The target was a TerB family tellurite resistance protein from Bacteroidaceae.

Target sequence: MIFTGQELSAILKMAMAIAASDGHISSEETALMAIELMRFGVDEEKTKIISSKAANLDFAEACVTISKMTNEEKKYVTAYLGTIICADGKIEDSEIKTWALVTTICDLPKMSLREAIELMGKL

Starting nanobody, numbered sequentially along the chain: QVQLVESGGGLVRTGGSLRLSCAASGSDSDYFAIKWYRQAPGLQREWIATILYYGGAAYASSVEGRFTGSRENEETVYLYLNNLEPEDTAVYYCEVRDIFKKESYWGQGTQVTVSS

The predicted pose of the binder on its target:
Amino acid sequence: MIFTGQELSAILKMAMAIAASDGHISSEETALMAIELMRFGVDEEKTKIISSKAANLDFAEACVTISKMTNEEKKYVTAYLGTIICADGKIEDSEIKTWALVTTICDLPKMSLREAIELMGKL
Amino acid sequence: QVQLVESGGGLVRTGGSLRLSCAASGSDSDYFAIKWYRQAPGLQREWIATILYYGGAAYASSVEGRFTGSRENEETVYLYLNNLEPEDTAVYYCEVRDIFKKESYWGQGTQVTVSS
């Protein structure tokens, strides 16, 4: 699975939106977002660059970037975002609702959290 | 019923190393992660590491670079403690959370003591 740096920044922007839906992002969630992003084939140094770009990326531009991906790429985007909800072992209703919203507005395929975990585990 | 057993603690000198293990038996939970915490005397329990179902790991800044987690299989994880300092002295606990049942299971803990 190959994503561009711009695509990864867009994906991470959405992960940040989901993780922040209850008002704060834990240091555990932040670390896990980075570790999971490296499953897409980027190293730690590139992940830092991508994270900086995601912090400054416009939400609507990120959404457009994601919506143009192939169906196969979109499956992995949905799965990545779902695993971030599970990151610290605490599933919040607000994160699930935000995940559903992001999948709708970015034209992503829907899946269960179990499916997301299984798909990311195959990487 | 899920049972968690931590082991591998002990007395070690500053700069030494230990390997902790967390074995979860009877667990058929769709847990996402096994998490490590520690609690020093008089302090609150501190998160230190999360080892994900497929082997990735995240660490608290206080231990990053010194501690390494790995997953042996679905039921067992290790936490390698390197370059130990007296400040690492604590009871170390693992937690498994069944994210779909919203239940947490904890072990009894294993004592790590780092002498100068």

Nothing here was measured; all structures and binding outcomes are computational predictions.

## Mutant 1: T50P+L52V

In the binder's CDR2, Thr50 hydrogen-bonded to target Glu28 and touched Leu32, while binder Leu52 lay against target Leu32 and Glu36. With T50P+L52V, interaction was predicted to be strongly disfavoured. No reliable binding mode emerged. Proline lacks the hydroxyl and valine has less reach, so either could have been responsible.

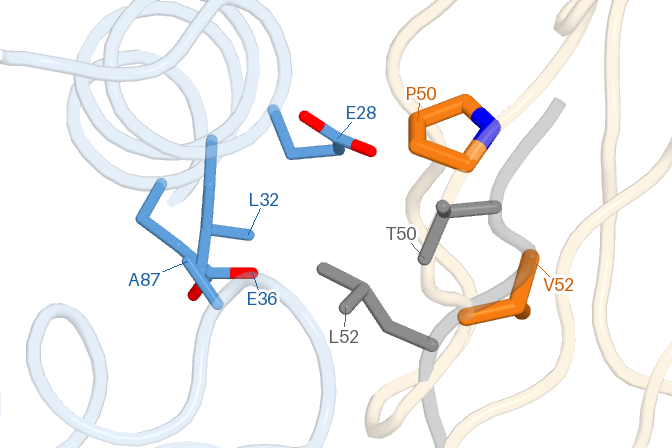
T50P+L52V, with old side chains in gray, new ones in orange, and target Glu28, Leu32, Glu36 and Ala87 in blue. Dashes in these pictures mark polar contacts in a single prediction; some don't hold up in repeat predictions, and the text doesn't count them.

## Mutant 2: Y54E+A58T

Binder Tyr54 hydrogen-bonded to target Glu36 and touched Arg39 and Gly121; binder Ala58 sat against target Ala31 and Leu32. Upon Y54E+A58T, the modelled complex formed far less readily. The binder could not be placed with confidence, perhaps because glutamate repelled target Glu36 or threonine crowded the helix.

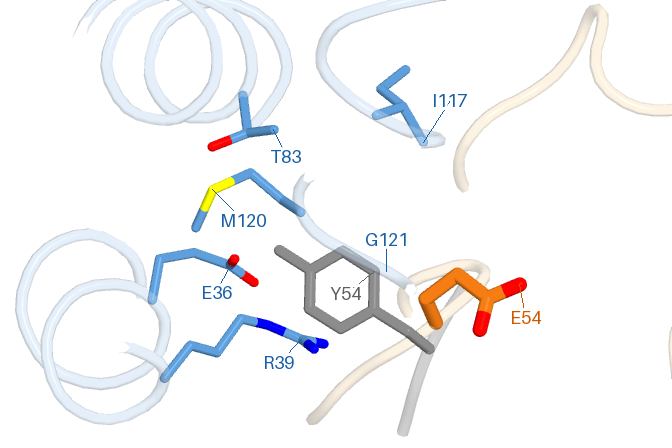
Y54E with nearby target residues, including Glu36, Arg39 and Gly121.

## Mutant 3: L52Y

Binder Leu52, resting on target Leu32 and Glu36, was now replaced alone. The binder bearing L52Y was predicted to stick far worse than the parent sequence. It found no settled orientation, suggesting that the ring was too large for this site.

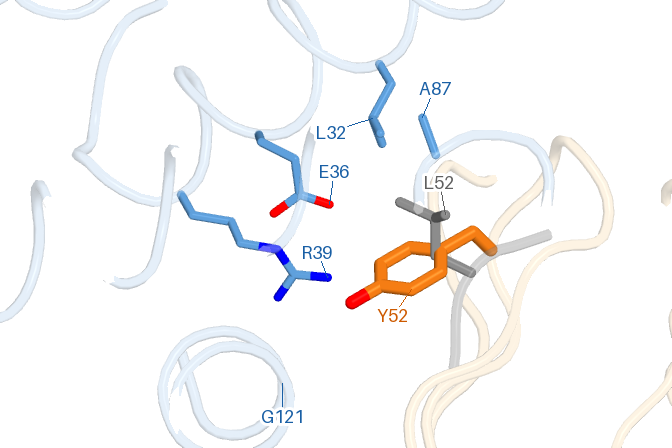
L52Y among target Leu32, Glu36, Arg39 and Ala87.

## Mutant 4: D30R+K35E

Two CDR1 charges were reversed. Binder Asp30 had paired with target Arg114, and binder Lys35 with target Glu28 and the backbone of Asp88. Under D30R+K35E, the computed interaction was heavily disfavoured. No convincing complex remained, plausibly because both salt bridges became repulsions.

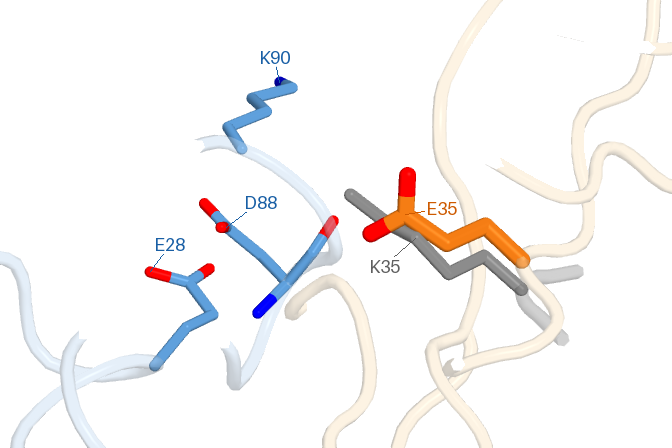
K35E beside target Glu28, Asp88 and Lys90.

## Mutant 5: F32V+F100Y

Binder Phe32 covered target Thr83, Cys86 and Ile117, while Phe100 in CDR3 lay on target Leu113 and Arg114. Upon F32V+F100Y, the predicted complex formed less readily. Val32 made no lasting contact, Tyr100 only grazed target Arg114, and binder Ile99 left target Cys86 and Gly89. Reduced nonpolar packing was the likely cost.

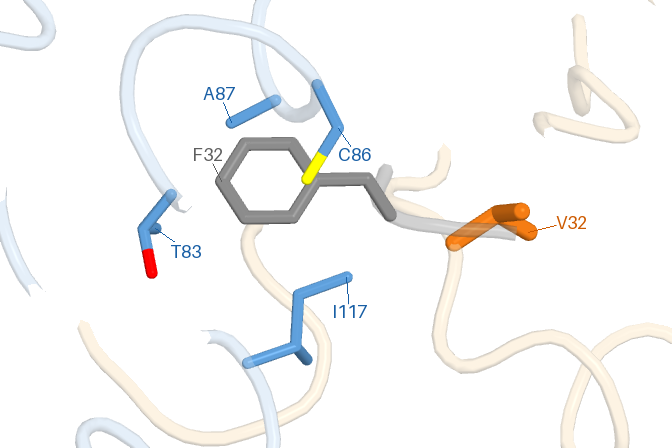
F32V with target Thr83, Cys86, Ala87 and Ile117.

## Mutant 6: A58S

This replacement added a hydroxyl to binder Ala58, whose methyl faced target Ala31 and Leu32. The binder bearing A58S was expected to hold far more weakly than the parent sequence. Its placement became uncertain; burying a polar group against that nonpolar patch may have been costly.

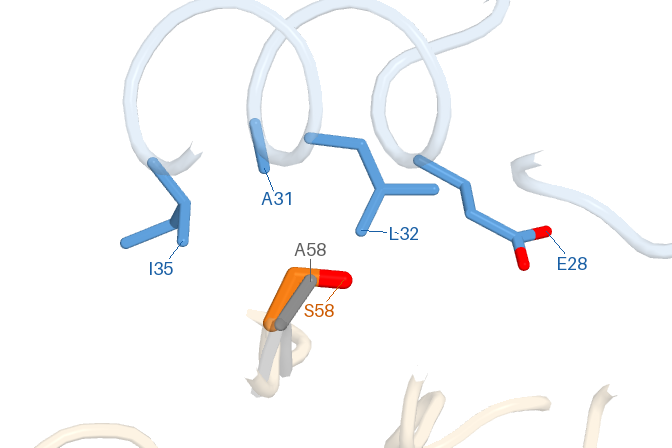
A58S beside target Glu28, Ala31, Leu32 and Ile35.

## Mutant 7: D30E

Binder Asp30, the partner of target Arg114, was lengthened by one methylene. Under D30E, the predicted interaction was essentially unaffected, and the parent sequence was retained. Glu30 had no stable partner, but binder Tyr31 gained packing with target Ile117 and a hydrogen bond to Glu118, possibly compensating.

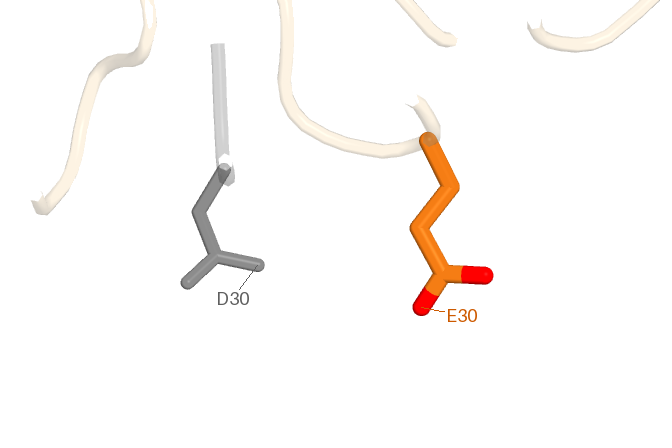
D30E, with the old binder laid onto the new pose and no target residue close enough to draw.

## Mutant 8: F32N+A33V

Binder Phe32 touched target Thr83, Cys86 and Ile117, whereas its CDR1 neighbour Ala33 had no regular contact. Upon F32N+A33V, the modelled complex formed far more readily, and this became the parent sequence. Asn32 made no persistent contact, Val33 took over from binder Ile99 against target Gly89, and binder Tyr31 reached target Ile117. CDR1 may have seated better, although neither replacement was tested alone.

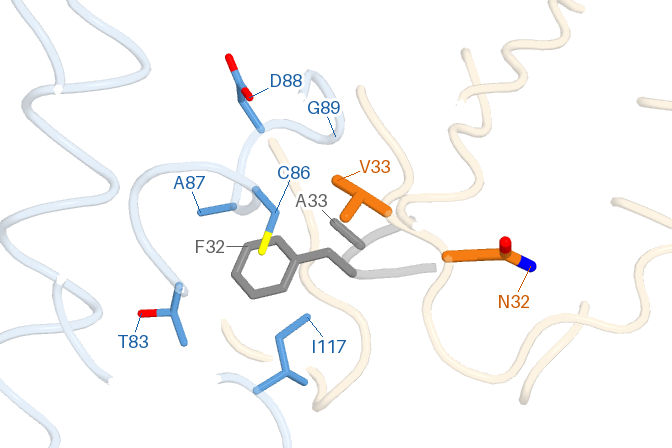
F32N+A33V with target Thr83, Cys86, Gly89 and Ile117.

## Mutant 9: R97Y+F100D

In CDR3, Arg97 hydrogen-bonded to the backbone of target Gly89 and touched Lys90; binder Phe100 now covered target Leu113, Arg114 and Ile117. The binder bearing R97Y+F100D was predicted to stick far worse than the parent sequence. Tyr97 lay along target Gly89, Lys90 and Ile91, and binder Asp100 and Asp30 both paired with target Arg114. However, the binder shifted, losing contacts that included its Thr50 bond to target Glu28. The new salt bridges apparently could not repay those losses.

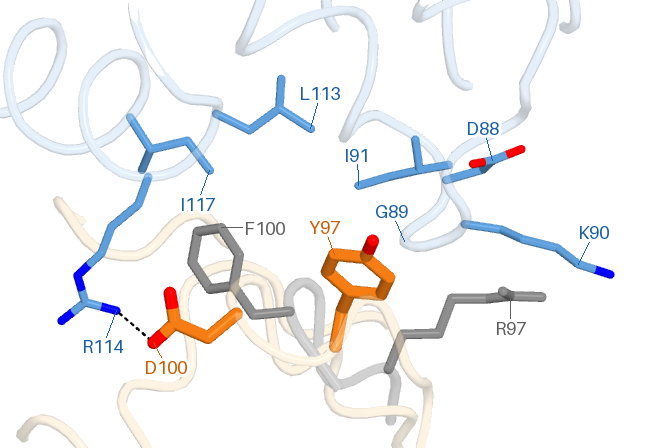
R97Y+F100D with target Gly89, Lys90, Ile91 and Arg114.

## Mutant 10: Y53F

Binder Tyr53 leaned on target Ile117 and hydrogen-bonded to its backbone. With Y53F, the computed interaction was about unchanged, and the replacement was not kept. Phe53 preserved the packing, and contacts appeared elsewhere, including a bond from binder Arg97 to the backbone of target Asp88. The hydroxyl seemed dispensable.

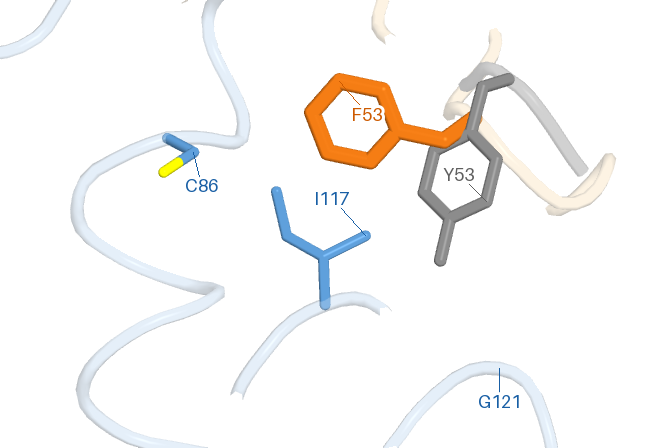
Y53F near target Cys86, Ile117 and Gly121.

## Mutant 11: F100L

Leucine replaced binder Phe100 over target Leu113, Arg114 and Ile117. Upon F100L, the predicted complex formed less readily. Of those three partners only Arg114 remained, and binder Val33 lost target Gly89. Leucine was probably too small to span the patch.

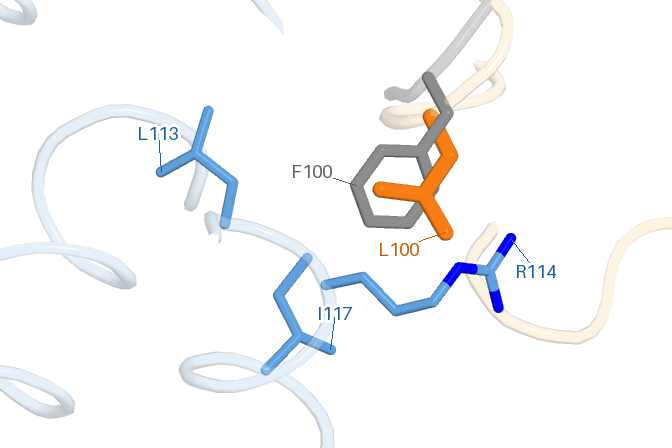
F100L against target Leu113, Arg114 and Ile117.

## Mutant 12: F100Y

Here binder Phe100 kept its ring over the same three target residues and gained a hydroxyl. The binder bearing F100Y was expected to hold far more weakly than the parent sequence. Tyr100 retained target Arg114 and Ile117 but lost Leu113. That modest change hardly explained so large a penalty, though desolvating the hydroxyl may have contributed.

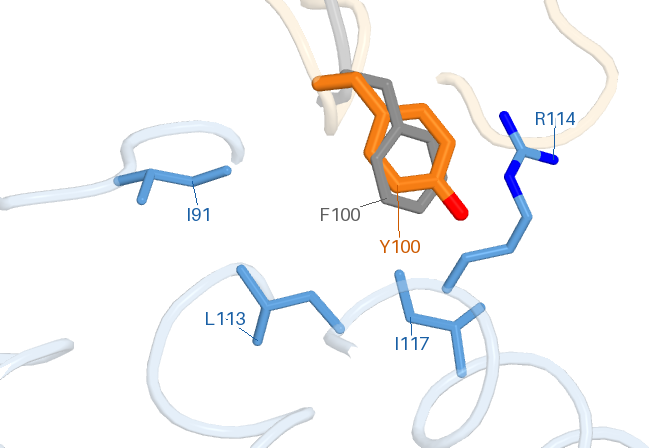
F100Y with target Ile91, Leu113, Arg114 and Ile117.

## Mutant 13: Y31K+F100M

Binder Tyr31 and Phe100 both touched target Ile117, with the latter also covering Leu113 and Arg114. Under Y31K+F100M, interaction was predicted to be strongly disfavoured. Lys31 found no steady partner, Met100 held only target Arg114, and binder Val33 left target Gly89. Flexible chains seemed poor substitutes for rings on this helix.

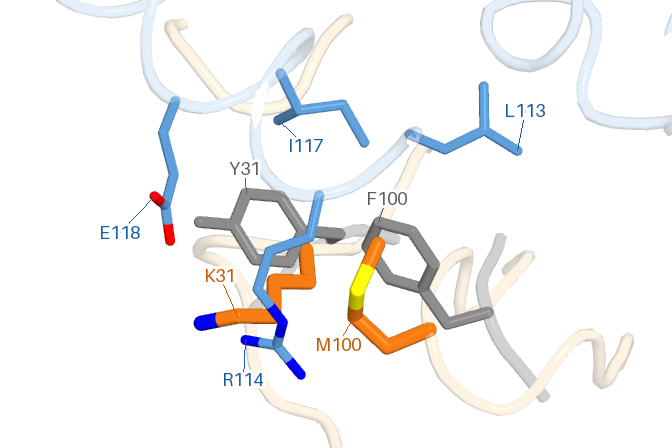
Y31K+F100M beside target Leu113, Arg114, Ile117 and Glu118.

## Mutant 14: Y54G+R97T

Binder Tyr54 engaged target Glu36 and Arg39, and binder Arg97 engaged target Gly89 and Lys90. Upon Y54G+R97T, the modelled complex formed less readily. Gly54 merely brushed target Arg39, and Thr97 touched only target Gly89. Both positions lost their hydrogen bonds, as did binder Tyr53, which probably outweighed some new packing on the target loop.

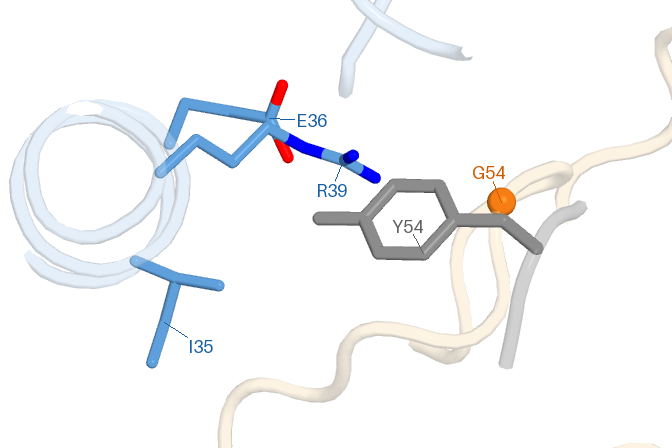
Y54G with target Ile35, Glu36 and Arg39.

## Mutant 15: Y31R+Y54H

Binder Tyr31 rested on target Ile117, while binder Tyr54 bonded to target Glu36 and touched Arg39. The binder bearing Y31R+Y54H was predicted to stick far worse than the parent sequence. Arg31 and His54 preserved all these interactions, so the contacts did not explain the result.

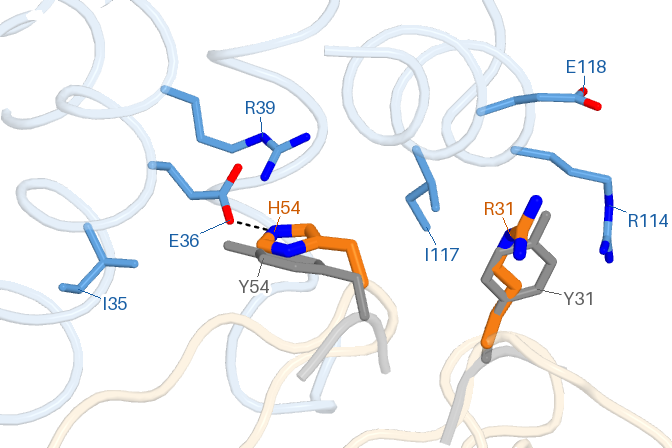
Y31R+Y54H with target Glu36, Arg39, Arg114 and Ile117.

## Mutant 16: T50Y+Y54F

Binder Thr50 and Tyr54 hydrogen-bonded to target Glu28 and Glu36, respectively. With T50Y+Y54F, the computed interaction was heavily disfavoured. No trustworthy arrangement was found. Tyrosine may have overfilled the threonine's space, while phenylalanine could not supply the bond to target Glu36.

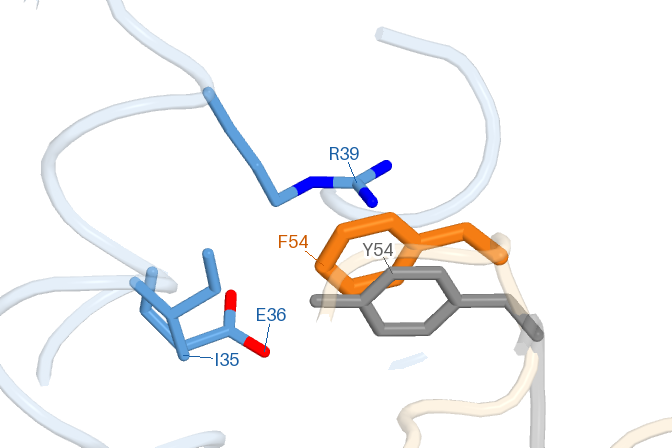
Y54F beside target Ile35, Glu36 and Arg39.

## Mutant 17: Y54D+G56R

Binder Tyr54 faced target Glu36 and Arg39, while Gly56, also in CDR2, had no consistent contact. Upon Y54D+G56R, the predicted complex formed more readily, and both replacements entered the parent sequence. Asp54 made a salt bridge with target Arg39. Arg56 made another with target Glu36 and lay against Ile35 and Arg39, despite the latter's like charge. Matching both target charges plausibly helped. The earlier Y54E mutant had lacked this arginine, but it also carried A58T, which clouded the comparison.

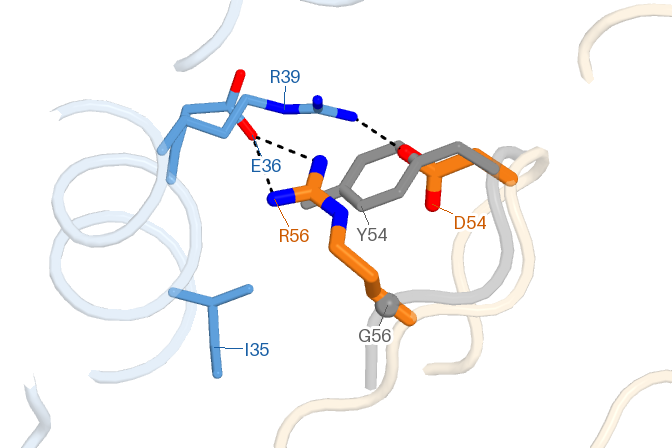
Y54D+G56R with target Ile35, Glu36 and Arg39.

## Mutant 18: K35R

Binder Lys35 linked target Glu28 with the backbone of Asp88. The binder bearing K35R was expected to stick about as well as the parent sequence, which was retained. Arg35 kept the salt bridge but not the backbone bond, and binder Val33 and Ala58 lost their packing. A new salt bridge from binder Lys102 to target Asp93 may have offset this.

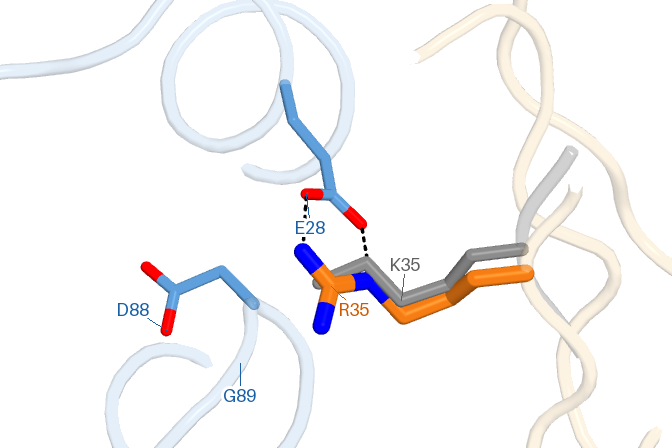
K35R near target Glu28, Asp88 and Gly89.

## Mutant 19: Y53W

Binder Tyr53 by now touched only target Ile117. Under Y53W, interaction was predicted to be favoured, and the replacement was kept. Trp53 spanned target Thr83, Cys86, Ala87 and Ile117, much of the surface once covered by binder Phe32, so broader burial was the likely benefit. Binder Asp30 also regained target Arg114, although binder Val33 lost target Gly89.

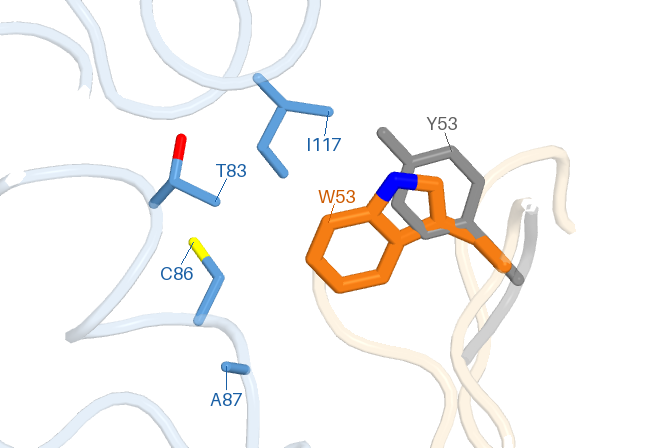
Y53W against target Thr83, Cys86, Ala87 and Ile117.

## The resulting design

The best design was mutant 19, which carried F32N+A33V+Y53W+Y54D+G56R. It was predicted to bind far better than the starting nanobody, with a confidently modelled interface.

Final sequence: QVQLVESGGGLVRTGGSLRLSCAASGSDSDYNVIKWYRQAPGLQREWIATILWDGRAAYASSVEGRFTGSRENEETVYLYLNNLEPEDTAVYYCEVRDIFKKESYWGQGTQVTVSS

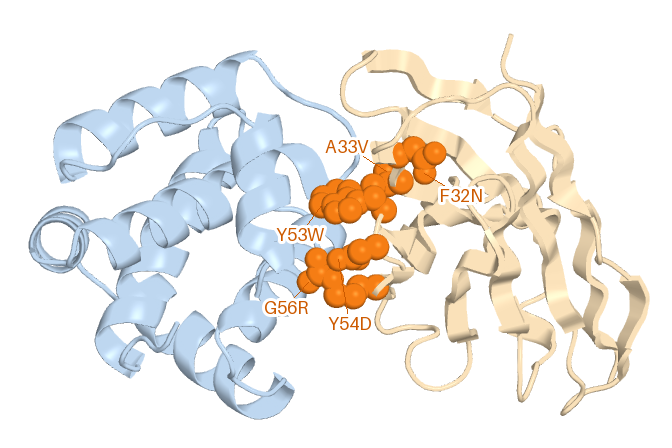
The whole final complex, with the target pale blue, the binder pale orange, and side chains that differ from the start as orange spheres.

## What the predictions favoured

The predictions favoured broad aromatic side chains on the target's nonpolar surface: binder Trp53 over target Thr83, Cys86, Ala87 and Ile117, and binder Phe100 over target Ile91, Leu113, Arg114 and Ile117, with binder Tyr31 alongside. In CDR1, Asn32 and Val33 were favoured as a pair, although neither kept a steady contact in the final complex.

Around these, they favoured complementary polar groups. Binder Asp54 and Arg56 together matched target Arg39 and Glu36. A positive charge at binder position 35 and the small hydroxyl side chain of Thr50 met target Glu28, while binder Arg97 bonded to the target loop's backbone. Against target Leu32, the binder did best with leucine at 52 and alanine at 58.

The changes to avoid, on these predictions, were tyrosine at binder position 52, a hydroxyl at 58, and joint charge reversal at 30 and 35. Every mutant that replaced binder Phe100 also fared worse, even when the only change was one added hydroxyl.